Substitutions in a minibinder against a NifU C-terminal domain-containing protein

The target is the NIF system FeS cluster assembly NifU C-terminal domain-containing protein.

Target sequence: MVDEQLILASVGPVQAILDAHDGVVNVVDTTDGIIMISLEGGCTGCSSTPMTAMQIYYSLMKLEDVNDVVFVNGELPAYMRAFIDEKLGQ

Starting binder, the first template: SEEKEFLKEQLEDFKEFAKQVKEEGNESAFDIFEFMKDFFEEQIKRIGDEELREEFERIVKEVQ

Co-folded model of the target and the binder:
């Protein structure tokens, strides 16, 4: 089971942007290394949400025990996910 | 265009993040910054917009 505290530490740099918008990163589930993320709070649907989701996806997908990252409300656009997947290659 | 305006708004958020990285960034923050830099570089090249390119370059220089 992936440690939730390690996940939150890995997204620490992103939290500063979320704090400016009163946003919160919640780890909803980590079963089988599939990390389900809910972005909650202040600026739901604002232009910064996709960038935040992209940063979180990048940061967590680099962790060895993480198999996938899923955003509950679909905050990560498909083209951004595709870019990150290609950059990580592997 | 709608794509340009969306990217322009994202670039404003990147500018604020870059400022925080310069002031209090650690190794993890710089890693995310470099990743974001690669993302914007590719999107701006695809669109070919000079205004966005110039702003992107200013943001990157400010961190250096």
């Amino acid at each position: 089971m992936v440690d939730e505290q390690l996940i939150l530490a890995s997204v620490g740099p992103v939290q500063a942007i979320l704090d400016a918008h009163d946003g919160v990163v919640n780890v909803v589930d980590t079963t089988d290394g599939i990390i389900m993320i809910s972005l909650e709070g202040g600026c739901t649907g604002c232009s910064s949400t996709p960038m935040t989701a992209m940063q979180i996806y990048y940061s967590l997908m680099k962790l060895e025990d993480v198999n996938d990252v899923v955003f509950v409300n679909g905050e990560l656009p498909a083209y951004m996910r595709a870019f990150i997947d290609e950059k990580l290659g592997q | 265009s709608e794509e340009k305006e969306f990217l322009k708004e994202q670039l404003e958020d990147f500018k604020e993040f870059a400022k925080q990285v310069k002031e209090e960034g650690n190794e993890s923050a710089f890693d995310i910054f470099e990743f974001m830099k690669d993302f914007f570089e590719e999107q701006i090249k695809r669109i070919g917009d000079e205004e966005l390119r110039e702003e992107f370059e200013r943001i990157v220089k400010e961190v250096q």

Every structure and binding outcome described here is a computational prediction, not a measurement.

1. The first round puts arginine in place of Phe39, a residue of binder helix 2 that lies against target Met54, Tyr79, Met80 and Phe83. The binder is now predicted to bind less readily, and the template stays. No reliable binding mode emerges, plausibly because a charged side chain is costly to bury in this nonpolar patch.

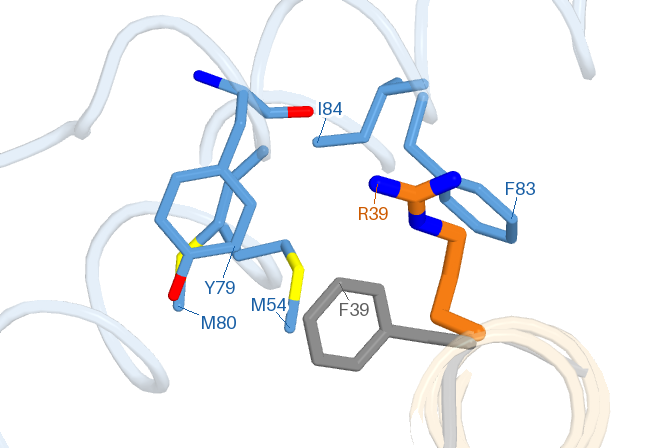
Arginine (orange) in place of Phe39 (gray), overlaid on the template's pose, with target Met54, Tyr79, Met80 and Phe83 (blue). The close-ups each come from a single predicted structure, whose polar contacts are dashed; the text counts only contacts that most of the models share.

2. Serine takes the place of Met36, which contacts target Met51, Met54 and Gln55 from helix 2. In silico, affinity improves, and this variant becomes the template. Ser36 hydrogen-bonds to target Gln55, while binder Gln10 gains contact with target Pro50 and hydrogen bonds to the target backbone at Ser47 and Met51. The smaller, polar residue may let the surfaces settle closer.

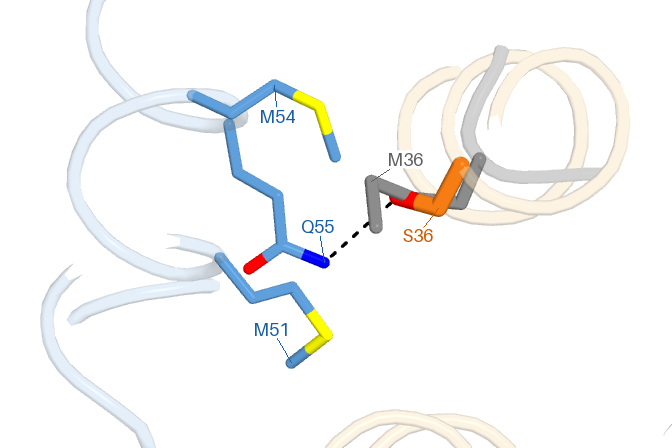
Serine in place of Met36, with target Met51, Met54 and Gln55.

3. Tryptophan goes in place of Phe35, a helix 2 residue touching target Met54, Tyr58, Phe83, Ile84 and Lys87. Carrying it, the binder forms a weaker predicted interaction than the template, which is retained. Trp35 keeps those neighbours and adds target Gln55, but binder Phe17 and Ala29 leave target Pro13, and binder Glu16 loses its hydrogen bond to target His21. The larger ring probably displaces the binder.

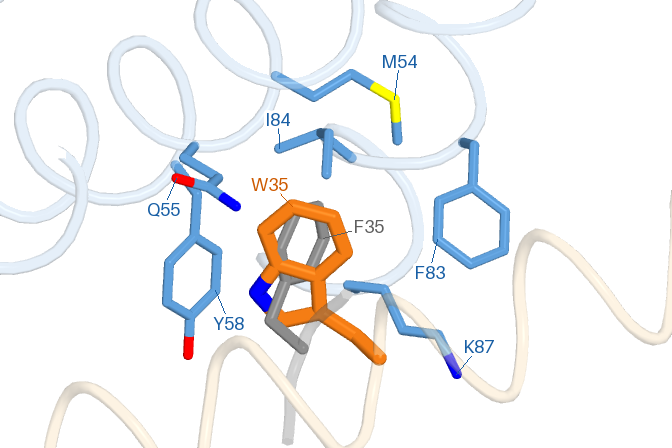
Tryptophan in place of Phe35, with target Met54, Gln55, Tyr58, Phe83, Ile84 and Lys87.

4. In helix 1, serine replaces Asp13, which touches target Ser48 and Met51 and hydrogen-bonds to the former's backbone. The binder is now expected to bind more readily, and the substitution is kept. Ser13 retains the packing without the hydrogen bond, and binder Phe14 reaches target Met51. Removing a partly buried charge may outweigh the lost bond.

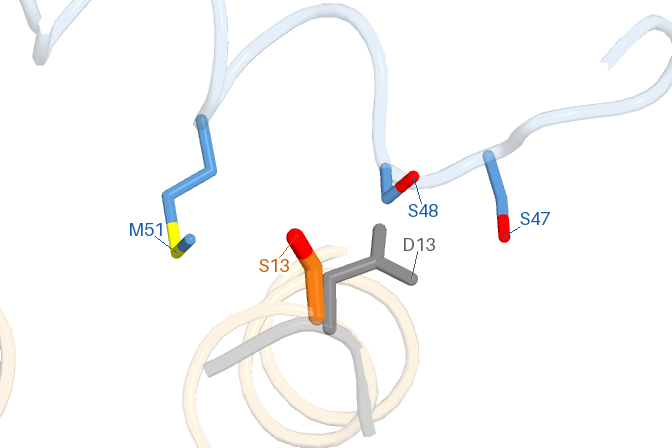
Serine in place of Asp13, with target Ser47, Ser48 and Met51.

5. Histidine takes the place of Gln10 in helix 1, which contacts target Pro50 and Met51 and hydrogen-bonds to the target backbone at Ser47 and Met51. Computed affinity declines sharply, so Gln10 stays. His10 bonds to target Ser47 and touches Ser48 and Pro50, but both it and binder Phe14 are out of contact with target Met51. The rigid ring seemingly cannot reproduce the reach of glutamine's amide.

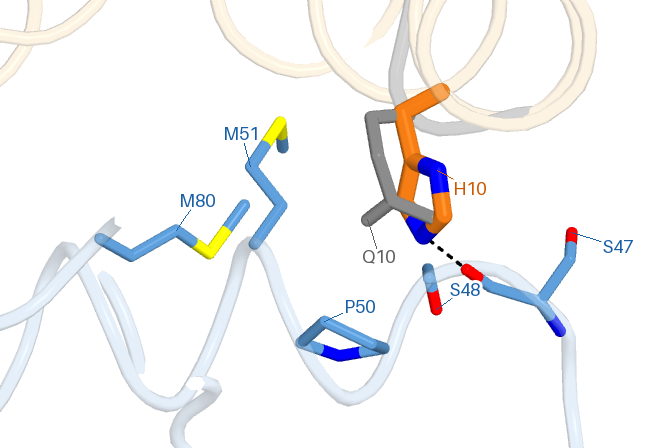
Histidine in place of Gln10, with target Ser47, Ser48, Pro50 and Met51.

6. Asparagine goes in place of Ser28, which only grazes target Ser10 and Pro13 from helix 2. The modelled interaction roughly matches that of the template, which stands. Asn28 hydrogen-bonds to the backbone of target Ser10 and rests on Pro13, while binder Ser13 loses target Ser48. A bond at the rim may gain little over bonding to water.

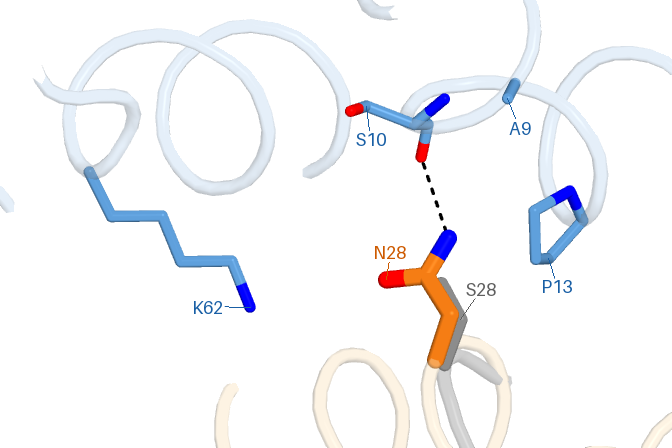
Asparagine in place of Ser28, with target Ser10 and Pro13.

7. Isoleucine replaces Phe17, a helix 1 residue lying on target Pro13 and Ile17. The binder is predicted to bind less readily, and phenylalanine is retained. Isoleucine meets the same partners, but contacts elsewhere rearrange: binder Ser13 trades target Ser48 for a hydrogen bond to Gln55, and binder Phe14 loses target Met51. The broader aromatic ring may seat helix 1 better.

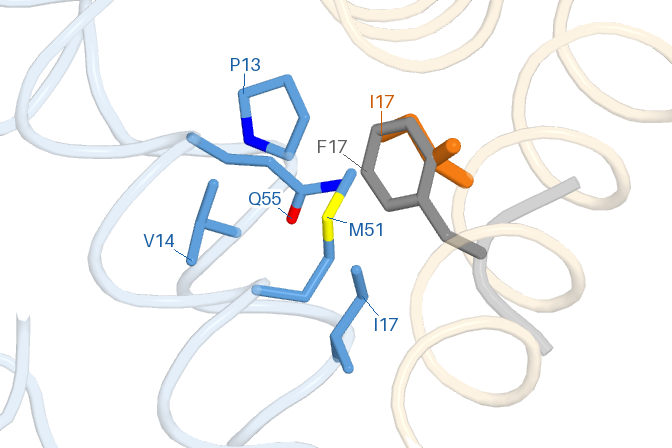
Isoleucine in place of Phe17, with target Pro13, Val14 and Ile17.

8. Leucine takes the place of Ile32, which sits against target Pro13 and Gln55 from helix 2. In silico, affinity declines, leaving the template unchanged. Leu32 keeps target Gln55 but exchanges Pro13 for Tyr58, and binder Glu16 no longer packs against target His21. As the two side chains are isomers, branching rather than size probably matters in this exchange.

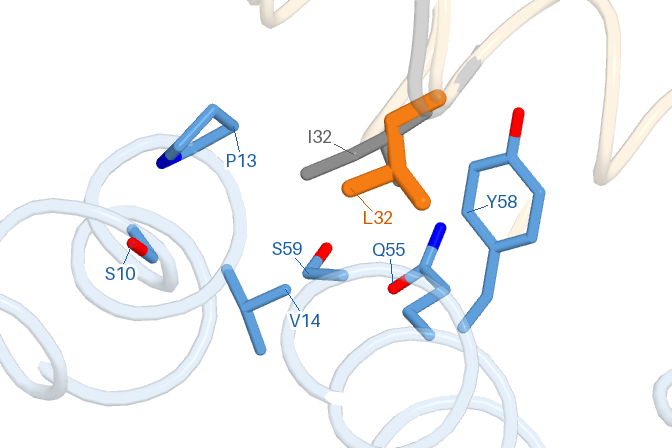
Leucine in place of Ile32, with target Pro13, Gln55 and Tyr58.

9. Methionine goes in place of Phe39, amid target Met54, Tyr79, Met80 and Phe83. Carrying it, the binder forms a far weaker predicted interaction, and the substitution is dropped. Met39 misses target Tyr79, which binder Gln43 now touches, and the salt bridge from binder Asp38 to target Lys87 disappears. Nonpolar character alone seems insufficient where a flat, rigid ring can nestle among aromatics and methionines.

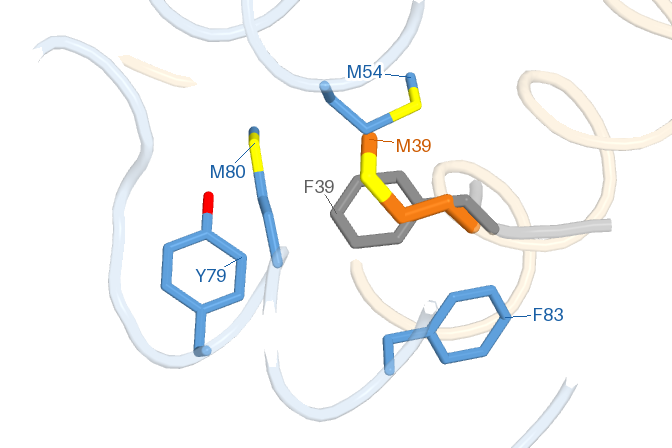
Methionine in place of Phe39, with target Met54, Tyr79, Met80 and Phe83.

10. Tyrosine replaces Phe6 of helix 1, which in the template contacts target Pro50, Tyr79 and Met80. The binder is expected to bind less readily, so Phe6 remains. Tyr6 merely brushes target Pro50 and Tyr79, and binder Phe14 loses target Met51. The added hydroxyl may be awkward to accommodate on this largely nonpolar surface.

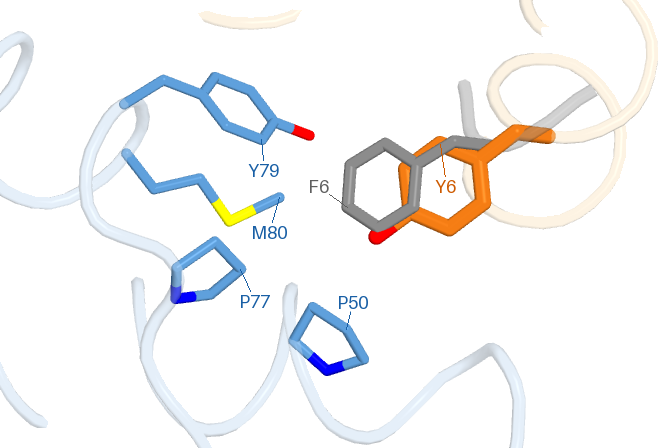
Tyrosine in place of Phe6, with target Pro50, Tyr79 and Met80.

11. Valine takes the place of Phe35, now touching target Met54, Tyr58, Phe83 and Ile84. Computed affinity improves, and the variant becomes the template. Val35 contacts only target Tyr58, while binder Gln43 gains target Tyr79. Together with the tryptophan result, this suggests that bulk here hinders the overall fit despite the local contacts it supplies.

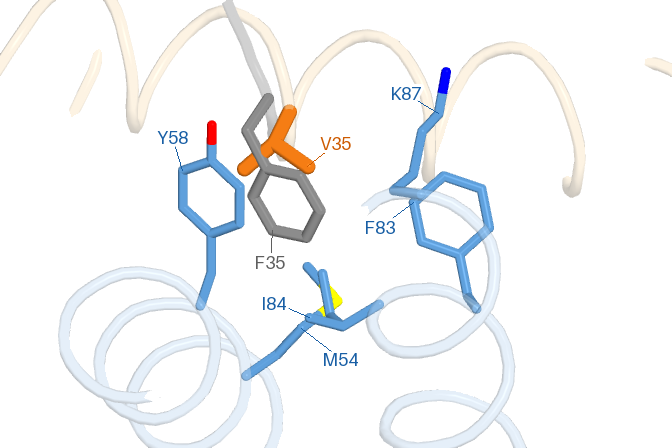
Valine in place of Phe35, with target Met54, Tyr58, Phe83 and Ile84.

12. On the new template, histidine again goes in place of Gln10, which touches target Pro50 and Met51 and hydrogen-bonds to the latter's backbone. The modelled interaction is far weaker, and glutamine is kept. His10 still touches target Met51 but bonds to the Ser47 backbone instead, and binder Phe14 loses its contact. Both histidine rounds point to the bond with target Met51 as a likely anchor.

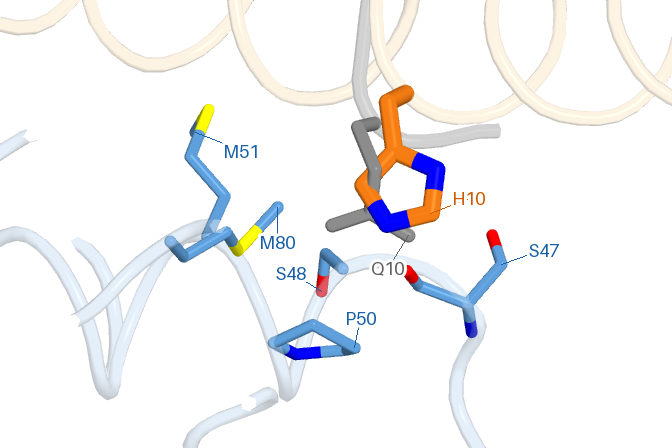
Histidine in place of Gln10, with target Ser47, Pro50 and Met51.

13. Lysine replaces Ser28, at the fringe of target Ser10 and Pro13. The binder is predicted to bind much as before, and the template stays. Lys28 only skims target Ala9, Ser10 and Pro13, although binder Gln20 gains a hydrogen bond to the backbone of target Pro13. The new charge probably remains in solvent.

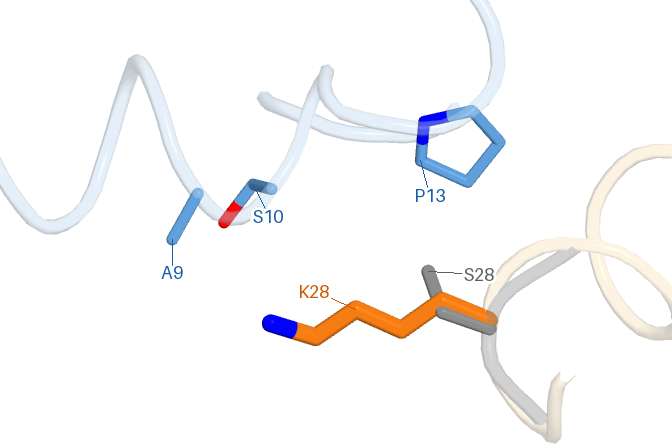
Lysine in place of Ser28, with target Ala9, Ser10 and Pro13.

14. Glutamate takes the place of Asp38, a helix 2 residue that touches target Lys87 and forms a salt bridge with it. In silico, affinity is on par with the template, which is retained. Glu38 preserves the contact and the bridge, while binder Glu42 approaches the like-charged target Glu86. The flexible lysine can presumably accommodate either acid.

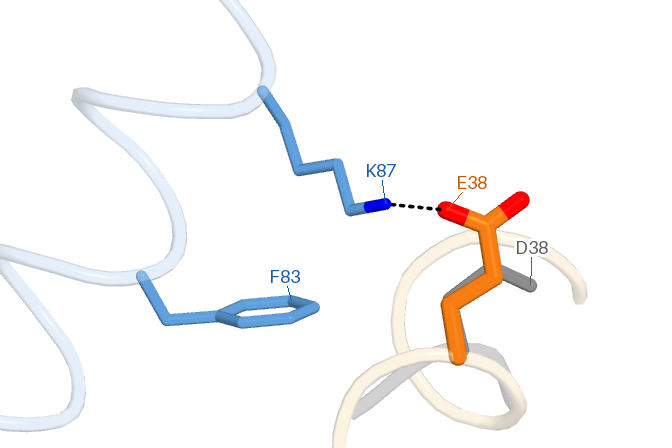
Glutamate in place of Asp38, with target Phe83 and Lys87.

15. Alanine goes in place of Ile32, the neighbour of target Pro13 and Gln55. Carrying it, the binder forms a much weaker predicted interaction, so isoleucine stays. Ala32 makes only glancing contact with target Tyr58 and Ser59, and binder Glu16 and Gln20 part from target His21 and Ile17, respectively. A methyl group probably leaves this site underfilled.

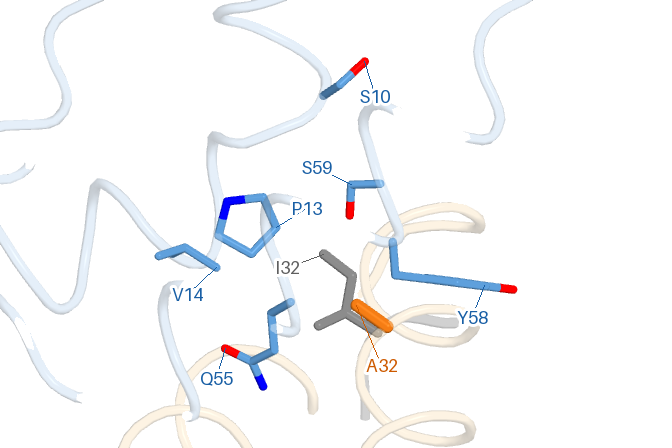
Alanine in place of Ile32, with target Pro13, Gln55, Tyr58 and Ser59.

16. Asparagine again replaces Ser28, still in faint contact with target Ser10 and Pro13. The binder is expected to bind about as before, and serine remains. Asn28 once more bonds to the backbone of target Ser10 and lies on Pro13, supporting the inference that extra contacts at this edge add little.

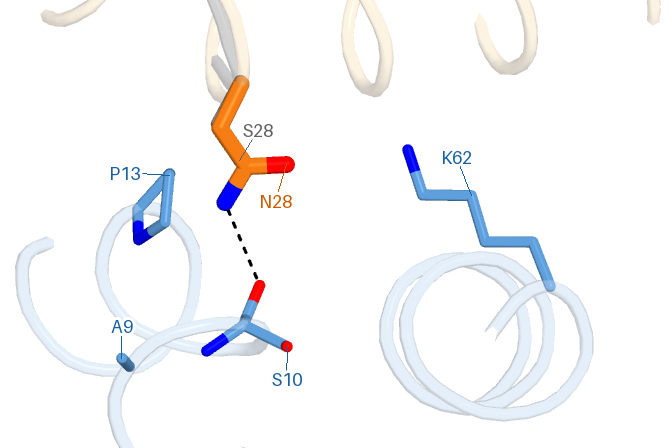
Asparagine in place of Ser28, with target Ala9, Ser10 and Pro13.

17. Leucine takes the place of Phe6, which rests against target Pro50, Tyr79 and Met80. Computed affinity is about level with the template, which is kept. Leu6 just grazes target Ser47, and binder Glu9 gains a hydrogen bond to that serine. Binder Gln10 loses its bond to target Met51 and binder Phe14 its packing there, so the contacts do not readily explain this tolerance.

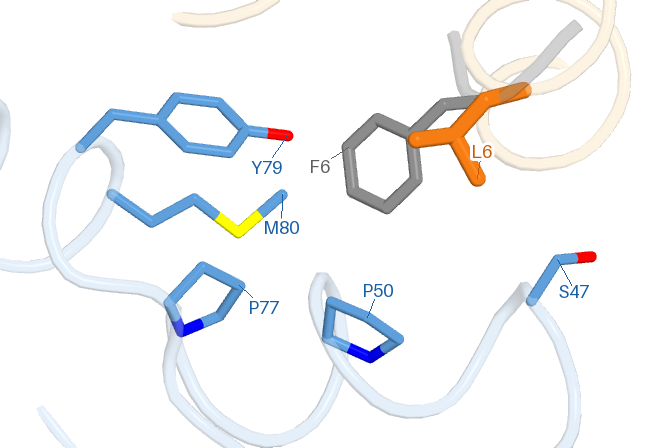
Leucine in place of Phe6, with target Ser47, Pro50, Tyr79 and Met80.

18. Tyrosine goes in place of Asp38, the salt-bridge partner of target Lys87. The predicted interaction approximately matches that of the template, and the substitution is not adopted. Tyr38 lightly touches target Phe83 and Lys87 and cannot form the bridge, suggesting that this charge pair contributes little.

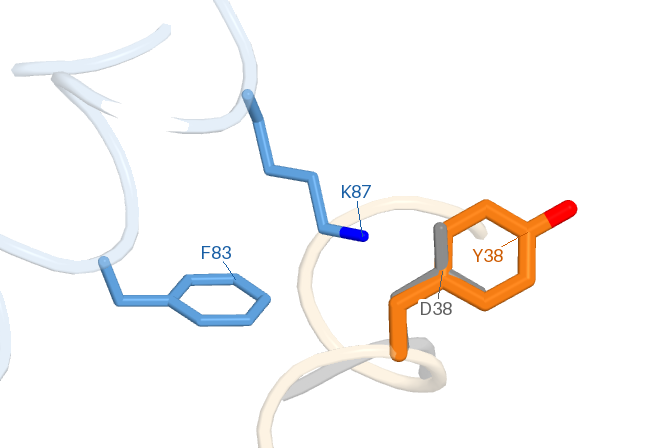
Tyrosine in place of Asp38, with target Phe83 and Lys87.

The best design is the template from round 11, with serine in place of Asp13, valine in place of Phe35 and serine in place of Met36. It is predicted to bind far better than the starting binder, through a confidently modelled interface.

Final sequence: SEEKEFLKEQLESFKEFAKQVKEEGNESAFDIFEVSKDFFEEQIKRIGDEELREEFERIVKEVQ

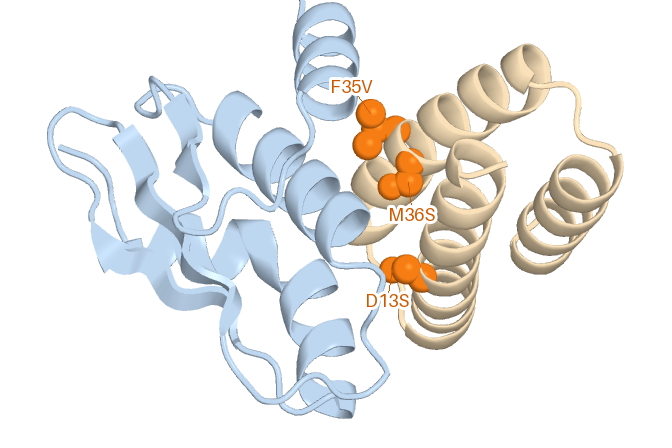
The final complex, with the target pale blue, the binder pale orange and side chains that differ from the start as orange spheres.

Against this target, the predictions favor closely fitted nonpolar side chains: binder Phe39 among target Met54, Tyr79, Met80 and Phe83, binder Ile32 against target Pro13 and Gln55, and binder Phe17 on target Pro13 and Ile17. They also favor glutamine at binder position 10, within reach of the target backbone at Met51, and compact, uncharged residues at binder positions 13, 35 and 36, the last bonding to target Gln55. Binder positions 28 and 38 tolerate the substitutions tried, and position 6 accepts phenylalanine or leucine. The predictions argue against tyrosine at 6, aspartate at 13, isoleucine at 17, leucine at 32, bulk at 35 or 36 and arginine at 39, and most strongly against histidine at 10, alanine at 32 and methionine at 39.